# Reading a nanobody interface with a YlxP-like protein

The target is a YlxP-like protein from Actinomycetota.

Target sequence: MFCTIRLELELPYASSLKDKRQTLRSLKDRLRRRNVSVAECDNHDFWQRATLELAVAAVSRGAAEEKREEVRRMLLNYEELAILEWYEEFVKL

Starting nanobody (numbered sequentially, not by an antibody scheme): QVQLVESGGGLVQAGGSLRLSCAASGSISSFYLMGWYRQAPGKQREVVATSYIGDRTKYADSVKGRFTISRDNDKNTVDLQMNNLKPEDTADYYCRAQSLSSPGRVEDYWGQGTQVTVSS

Predicted starting complex, target first:
Amino acid sequence: MFCTIRLELELPYASSLKDKRQTLRSLKDRLRRRNVSVAECDNHDFWQRATLELAVAAVSRGAAEEKREEVRRMLLNYEELAILEWYEEFVKL
Amino acid sequence: QVQLVESGGGLVQAGGSLRLSCAASGSISSFYLMGWYRQAPGKQREVVATSYIGDRTKYADSVKGRFTISRDNDKNTVDLQMNNLKPEDTADYYCRAQSLSSPGRVEDYWGQGTQVTVSS
């Protein structure tokens, strides 16, 4: 079973593309350490926005929901960003 | 629904101080962030200060050392103490609050704004 999450983020304190990259690298590293697959979509016109695609594999729906809550708690404690959208889906292969 | 109401704007001479206040009303889940943004005529809206969960704060470089954000989670209020005001601080100031009350649901609220004018 997989949980997929699309995040739309705002980075209001970023003043350059370098600032955006540094912030997103830190976030992506934290997600990967928790066994969350993450990809960044580069379709925004300016450096104060980002789209991340997340996926996590789990043995059950309950385990997938637990991992999703870990991601939520991590983001609630993350500075320098605001969450604009959170789209999630639970998929059984 | 949640409404944000700002107060405390006005006209002040350079070097002076103002305190902005923002109160959230209505049916409220807890906010993970509350903050202040500003927009001067002909300019893009910019962040001023943000208060996150756990009493963590962040400030725009242009206001560090002069402005202080404070938050009362029991009252769902956020204040901005603005000291040593400069003409460049003249703008409409907007309160913002976000909640993530359940997984996959983001609520993002903005106030109507309060005008601050700093005269030289």

Every structure described here, and every gain, loss or neutral effect, is a computational estimate rather than a measurement.

## Round 1: Q98I

The binder's Q98, in CDR3, hydrogen-bonds to the backbone of target I83. The predicted outcome of Q98I is a gain in binding, and the substitution is kept.

Isoleucine only grazes target A82 and I83, but hydrogen bonds appear from binder Y52 to the target's L81 backbone and from binder R56 to target N77. The benefit may be indirect, through better seating of CDR2.

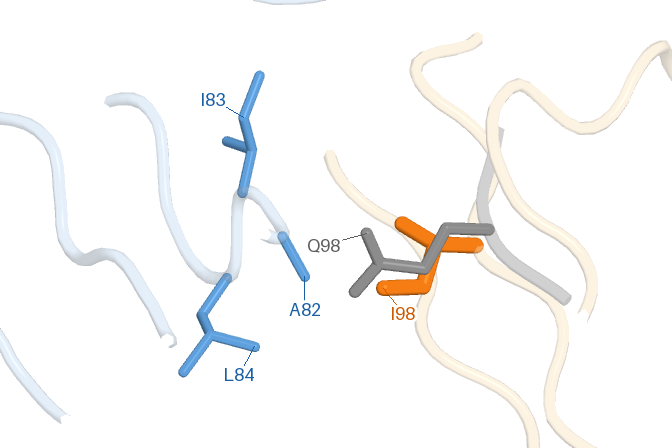
Q98I beside target A82, I83 and L84, with the old side chain gray, the new one orange and target residues blue. Here and below, any dashes link polar atoms that lie close in one sampled model; the discussion ignores those that don't recur across predictions.

## Round 2: P103N

P103, in CDR3, rests against target R68 and E88. With P103N present, the binder's modelled hold stays about the same, so proline remains.

Asparagine just brushes target E88, while the backbone of binder S101 gains a hydrogen bond to target R72. The new bond may offset the lost packing.

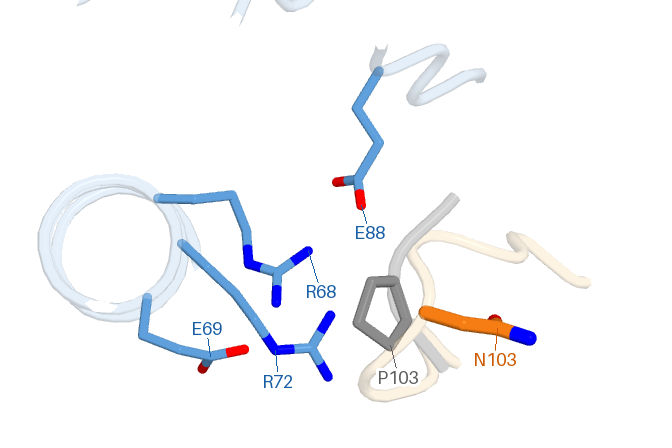
P103N with target R68, E69, R72 and E88.

## Round 3: Y52K and I98F

Y52, in CDR2, lies against target E79 and hydrogen-bonds to the backbones of E79 and L81. Binder I98 lightly contacts target A82 and I83. Together, Y52K and I98F seem to diminish predicted affinity sharply, and both are dropped.

No reliable bound arrangement emerges. Phenylalanine may be too bulky, or lysine may be a poor substitute for tyrosine's packing; the pair cannot tell us which.

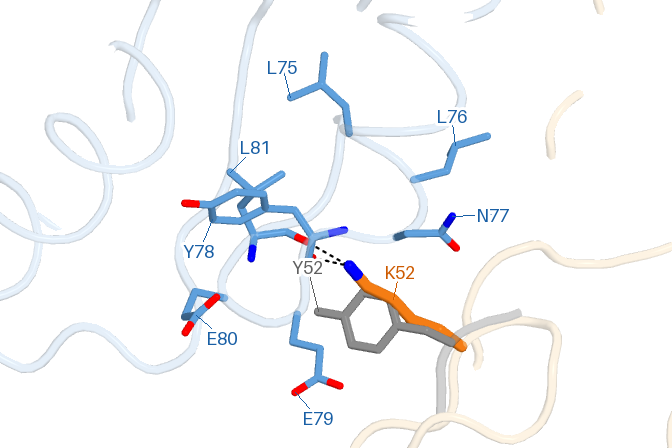
Y52K beside the target stretch from L75 to L81.

## Round 4: Y52L and I98M

The same binder residues, Y52 by target E79 and L81 and I98 by target A82 and I83, now become leucine and methionine. The computed effect on binding is favorable, and both join the best design so far.

L52 nestles against target N77 and E79, and M98 against target A82. Binder Y32 and L33 lose packing on target I83 and A82, respectively, and binder R56 loses a hydrogen bond to the target's L76 backbone. A better fit of the two nonpolar chains plausibly outweighs these losses, though neither can be credited alone.

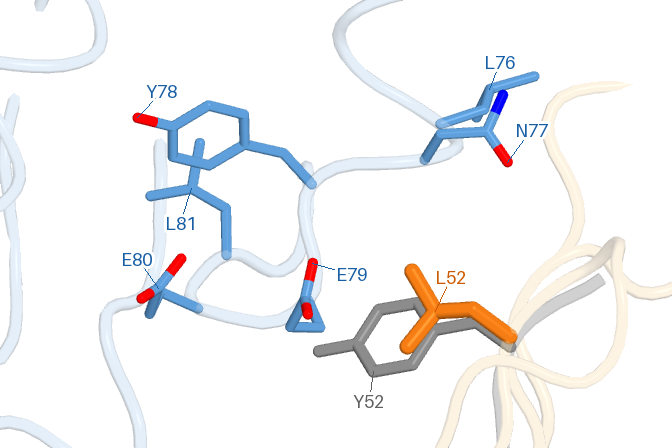
Y52L beside the target stretch from L76 to L81.

## Round 5: L100Q

L100, in CDR3, sits against target R72, L76 and W86, and its backbone hydrogen-bonds to R72. The predicted outcome of L100Q is a large loss of binding, so leucine stays.

The variant cannot be placed on the target with confidence. Polar glutamine is probably costly to bury against a nonpolar residue such as target L76.

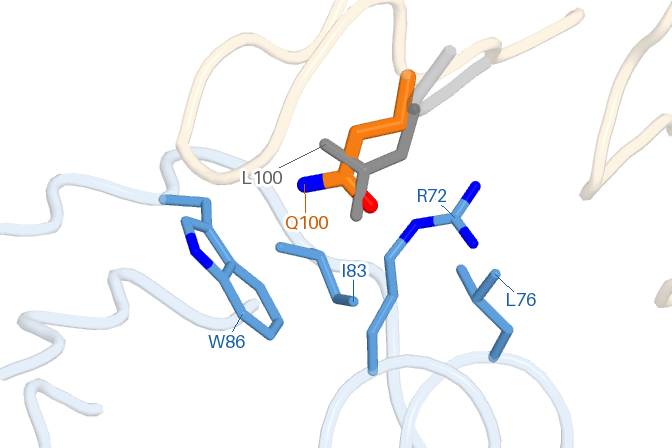
L100Q, laid onto the earlier design's pose, with target R72, L76, I83 and W86.

## Round 6: K58G

K58, in CDR2, lies along target Y13 and E79, with a hydrogen bond from its backbone to Y13. With K58G in place, the binder's hold is expected to loosen greatly, and the substitution is discarded.

There is no dependable complex to inspect. Glycine removes the side chain and makes the backbone more flexible, either of which could unsettle the contact with target Y13.

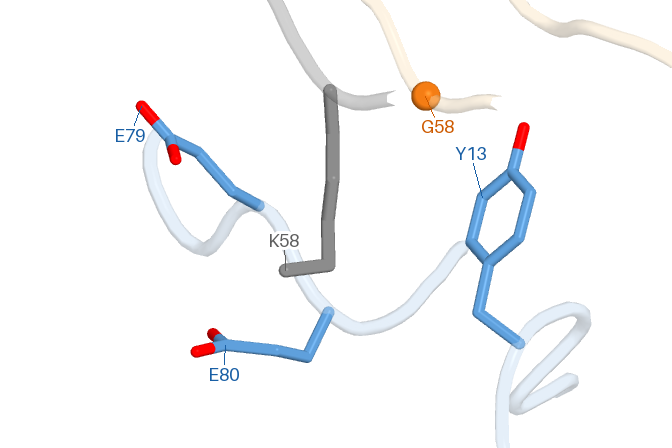
K58G with target Y13, E79 and E80.

## Round 7: K58L

The same binder lysine, against target Y13 and E79, now becomes leucine. K58L seems to cut predicted affinity severely, and lysine is retained.

Again the binding mode is uncertain. Nonpolar bulk appears insufficient, which suggests that lysine's reach, or its positive charge beside the target's acidic E79 and E80, matters.

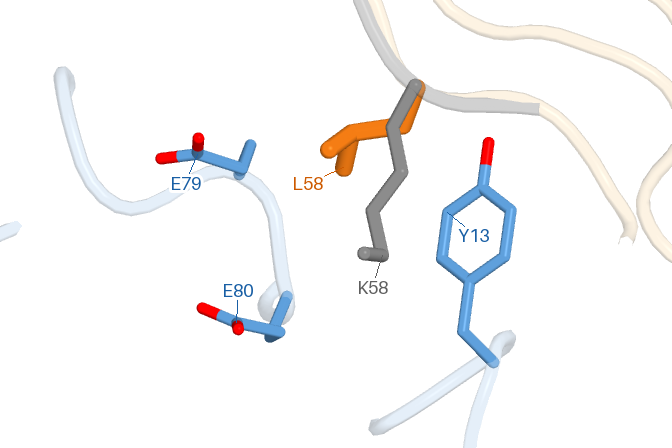
K58L, superimposed on the earlier design's pose, with target Y13, E79 and E80.

## Round 8: L33Y

L33, in CDR1, makes only glancing contact with target L81 and A82. The computed effect of L33Y is essentially neutral, and it is not carried forward.

Tyrosine settles against target A82, and binder K58 picks up packing with target E80. Added contacts do not necessarily improve a prediction.

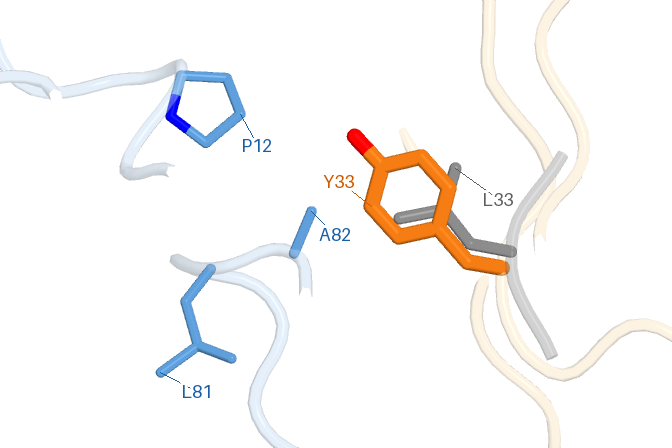
L33Y with target P12, L81 and A82.

## Round 9: I53L and M98Y

I53, in CDR2, skims target N77, while M98, in CDR3, rests on target A82. The predicted result of I53L with M98Y is a steep loss of binding, and neither is kept.

The model finds no convincing placement. As in round 3, an aromatic ring at binder position 98 accompanies the drop. This hints at limited room, although a second substitution clouds both cases.

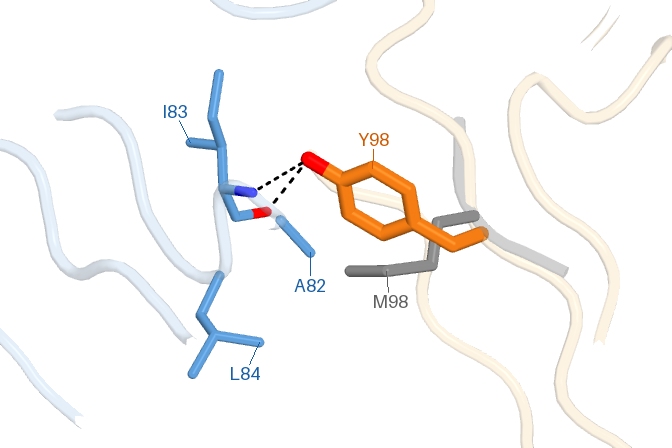
M98Y with target A82, I83 and L84.

## Round 10: D55G and S101P

D55, in CDR2, has no lasting contact with the target, and S101, in CDR3, just reaches target R72. Provided D55G and S101P are both present, the modelled hold tightens, and they enter the best design so far.

G55 also stays clear of the target. P101 fits against target L76 and I83, and its backbone hydrogen-bonds to R72, while binder L100 gives up its contacts with target R72 and W86. Binder Y32, L33 and L52 gain packing on target I83, A82 and Y78, respectively. Proline may brace the loop against this nonpolar patch, but an indirect contribution from glycine cannot be excluded.

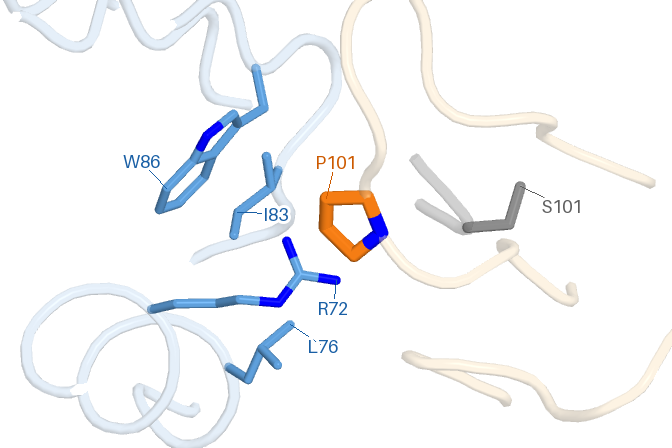
S101P, with the old binder laid onto the new pose, beside target R72, L76, I83 and W86.

## Round 11: R105S

R105, in CDR3, leans on target E85 and forms a salt bridge with it. R105S seems to leave predicted affinity intact, and arginine stays.

Serine hydrogen-bonds to target Y87 instead. Either that bond compensates, or the salt bridge contributes little.

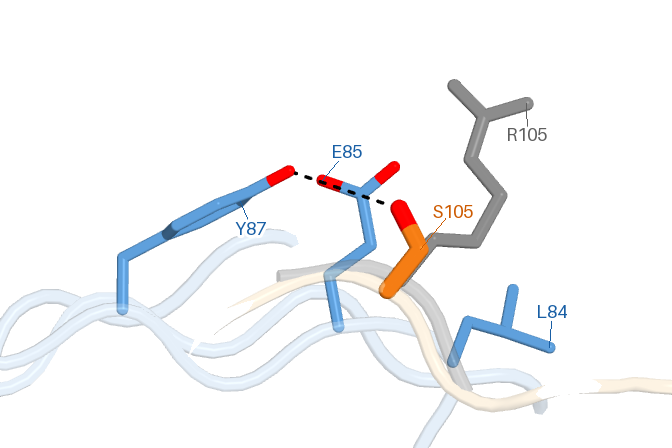
R105S with target L84, E85 and Y87.

## Round 12: R105I

Binder R105, paired with target E85, now becomes a branched nonpolar residue. The computed effect of R105I on binding is about nil, and the best design so far is unchanged.

Isoleucine makes no persistent target contact. The salt bridge therefore looks dispensable, perhaps because water solvates these charges about as well as they satisfy each other.

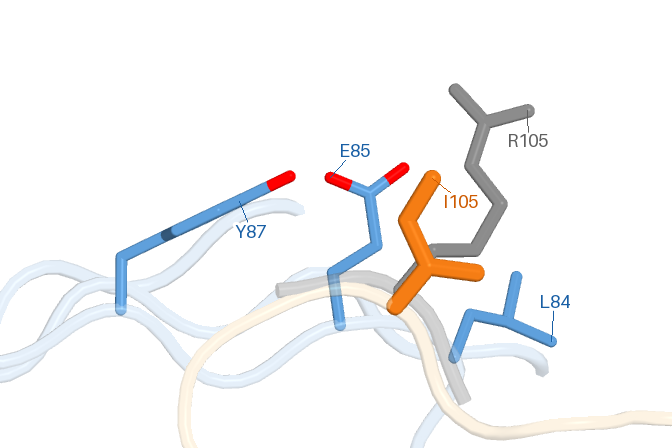
R105I with target L84, E85 and Y87.

## Round 13: Y59W and P101M

Y59, in CDR2, grazes target Y13. Binder P101 rests on target L76 and I83 and hydrogen-bonds through its backbone to R72. The predicted outcome of Y59W with P101M is a loss of binding, and both are set aside.

W59 still only grazes the target, and M101 has no stable contact. Binder Y37, R56 and L100 gain contacts, but Y32 and R105 lose packing, and V106 loses its backbone hydrogen bond with target L84. Removing proline may let CDR3 shift, though its effect is not isolated.

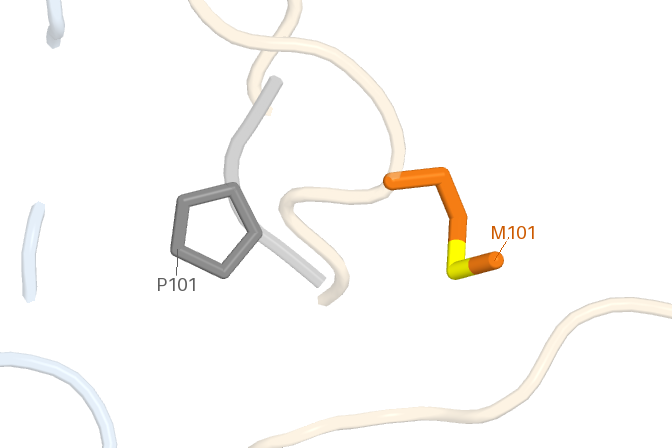
P101M, with the old binder laid onto the new pose and no target residue near enough to draw.

## Round 14: Y32F and G54A

Y32, in CDR1, lies against target L76, A82 and I83 and hydrogen-bonds to the I83 backbone. G54, in CDR2, brushes target N77. With Y32F and G54A present, the hold is predicted to loosen, and neither is adopted.

A54 still brushes target N77, whereas F32 keeps only target L76. Binder L33 loses its packing on target A82, and binder R56 gains a hydrogen bond to the target's N77 backbone. The missing hydroxyl is a likely cause, but alanine could also contribute.

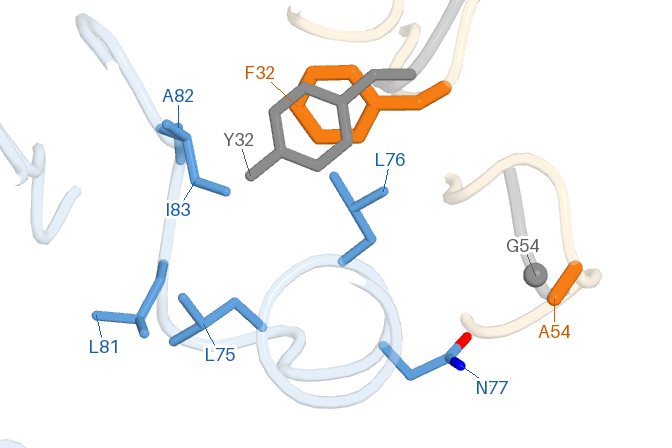
Y32F and G54A with target residues including L76, N77, A82 and I83.

## Round 15: Y32F and K58M

Binder Y32 contacts target L76, A82 and I83, while binder K58 lies along target Y13, E79 and E80. Y32F with K58M seems to reduce predicted affinity drastically, and the pair is dropped.

No trustworthy pose results. Methionine has much of lysine's reach without its charge, so a fall deeper than in round 14 suggests that the charge matters.

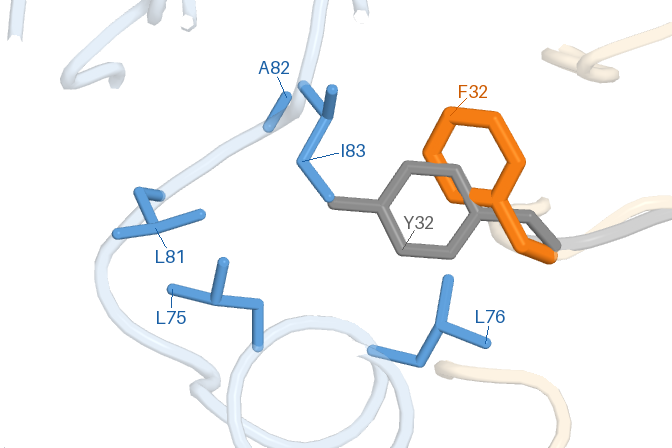
Y32F, overlaid on the earlier design's pose, with target L75, L76, L81, A82 and I83.

## Round 16: T57K

T57, in CDR2, has only marginal contact with target E79. The computed effect of T57K is neutral, so threonine remains.

Lysine's contact with target E79 is just as marginal, and no salt bridge appears. Opposite charges probably need suitable geometry as well as proximity.

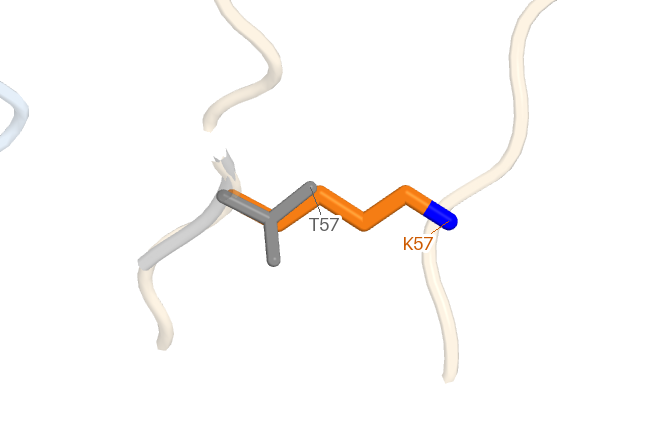
T57K, with no target residue close enough to draw.

## Round 17: Y32E and R56P

Binder Y32 covers target L76, A82 and I83. R56, in CDR2, forms a salt bridge with target E79 and sits near the like charge of target R30. The predicted outcome of Y32E with R56P is a major loss of binding, and both are rejected.

The complex cannot be modelled reliably. Glutamate brings charge to a nonpolar patch, while proline removes a salt bridge and constrains the backbone; either could be responsible.

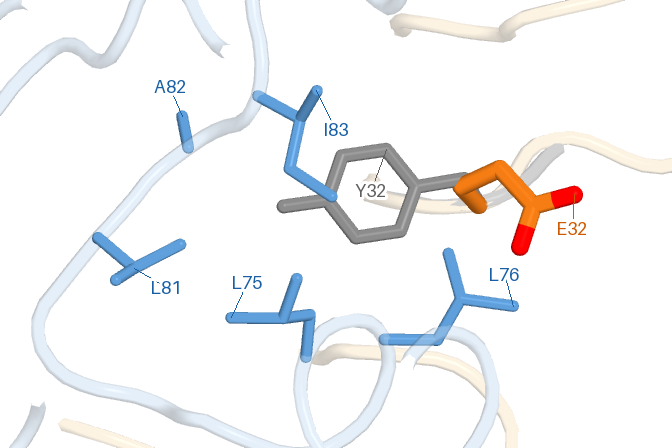
Y32E, laid onto the earlier design's pose, with target L75, L76, L81, A82 and I83.

## Round 18: Y32F

On its own, Y32F removes only the hydroxyl from the binder tyrosine that rests on target L76, A82 and I83 and bonds to the I83 backbone. With this substitution, the modelled hold loosens, so tyrosine stays.

F32 again retains only target L76, and binder L33 loses its packing on target A82. Binder P101 loses its contacts with target R72 and L76, while binder L100 regains R72. The hydroxyl probably anchors the ring and helps seat its neighbors. The much larger drop in round 15 thus points to an added cost from K58M.

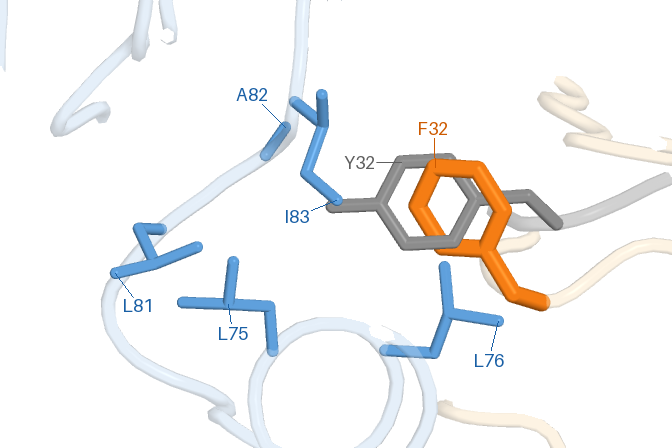
Y32F with target L75, L76, L81, A82 and I83.

## What this target wants from a binder

The best design overall comes from round 10 and carries Y52L, D55G, Q98M and S101P. Its predicted binding is far better than that of the starting nanobody, and its interface is modelled with confidence.

Final sequence: QVQLVESGGGLVQAGGSLRLSCAASGSISSFYLMGWYRQAPGKQREVVATSLIGGRTKYADSVKGRFTISRDNDKNTVDLQMNNLKPEDTADYYCRAMSLPSPGRVEDYWGQGTQVTVSS

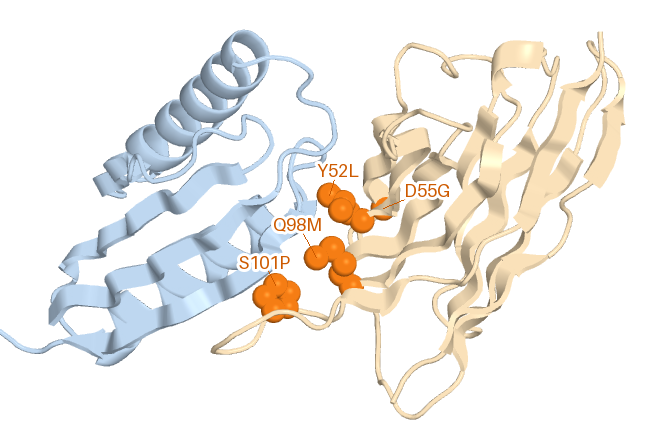
The whole final complex, with the target pale blue, the binder pale orange and side chains that differ from the start as orange spheres.

The predictions favor nonpolar cover for target L76, A82 and I83. The binder supplies it with leucine at 100, proline at 101, methionine at 98 and tyrosine at 32, whose hydroxyl also bonds to the target backbone. Around target E79, they favor leucine at binder position 52 and a long, positive lysine at 58, which also meets target Y13. Support for L52, G55, M98 and P101 in the binder comes only from paired substitutions.

Other modelled contacts go untested: binder V47 and T50 meet target Y13, binder R96 pairs with target E10, and binder G104 and V106 make backbone hydrogen bonds with target W86 and L84. Binder positions 33, 57, 103 and 105 tolerate the substitutions tried.

The predictions argue against removing the binder's Y32 hydroxyl, replacing K58 with an uncharged residue or putting polar glutamine at 100. Less certainly, they also disfavor an aromatic ring at 98.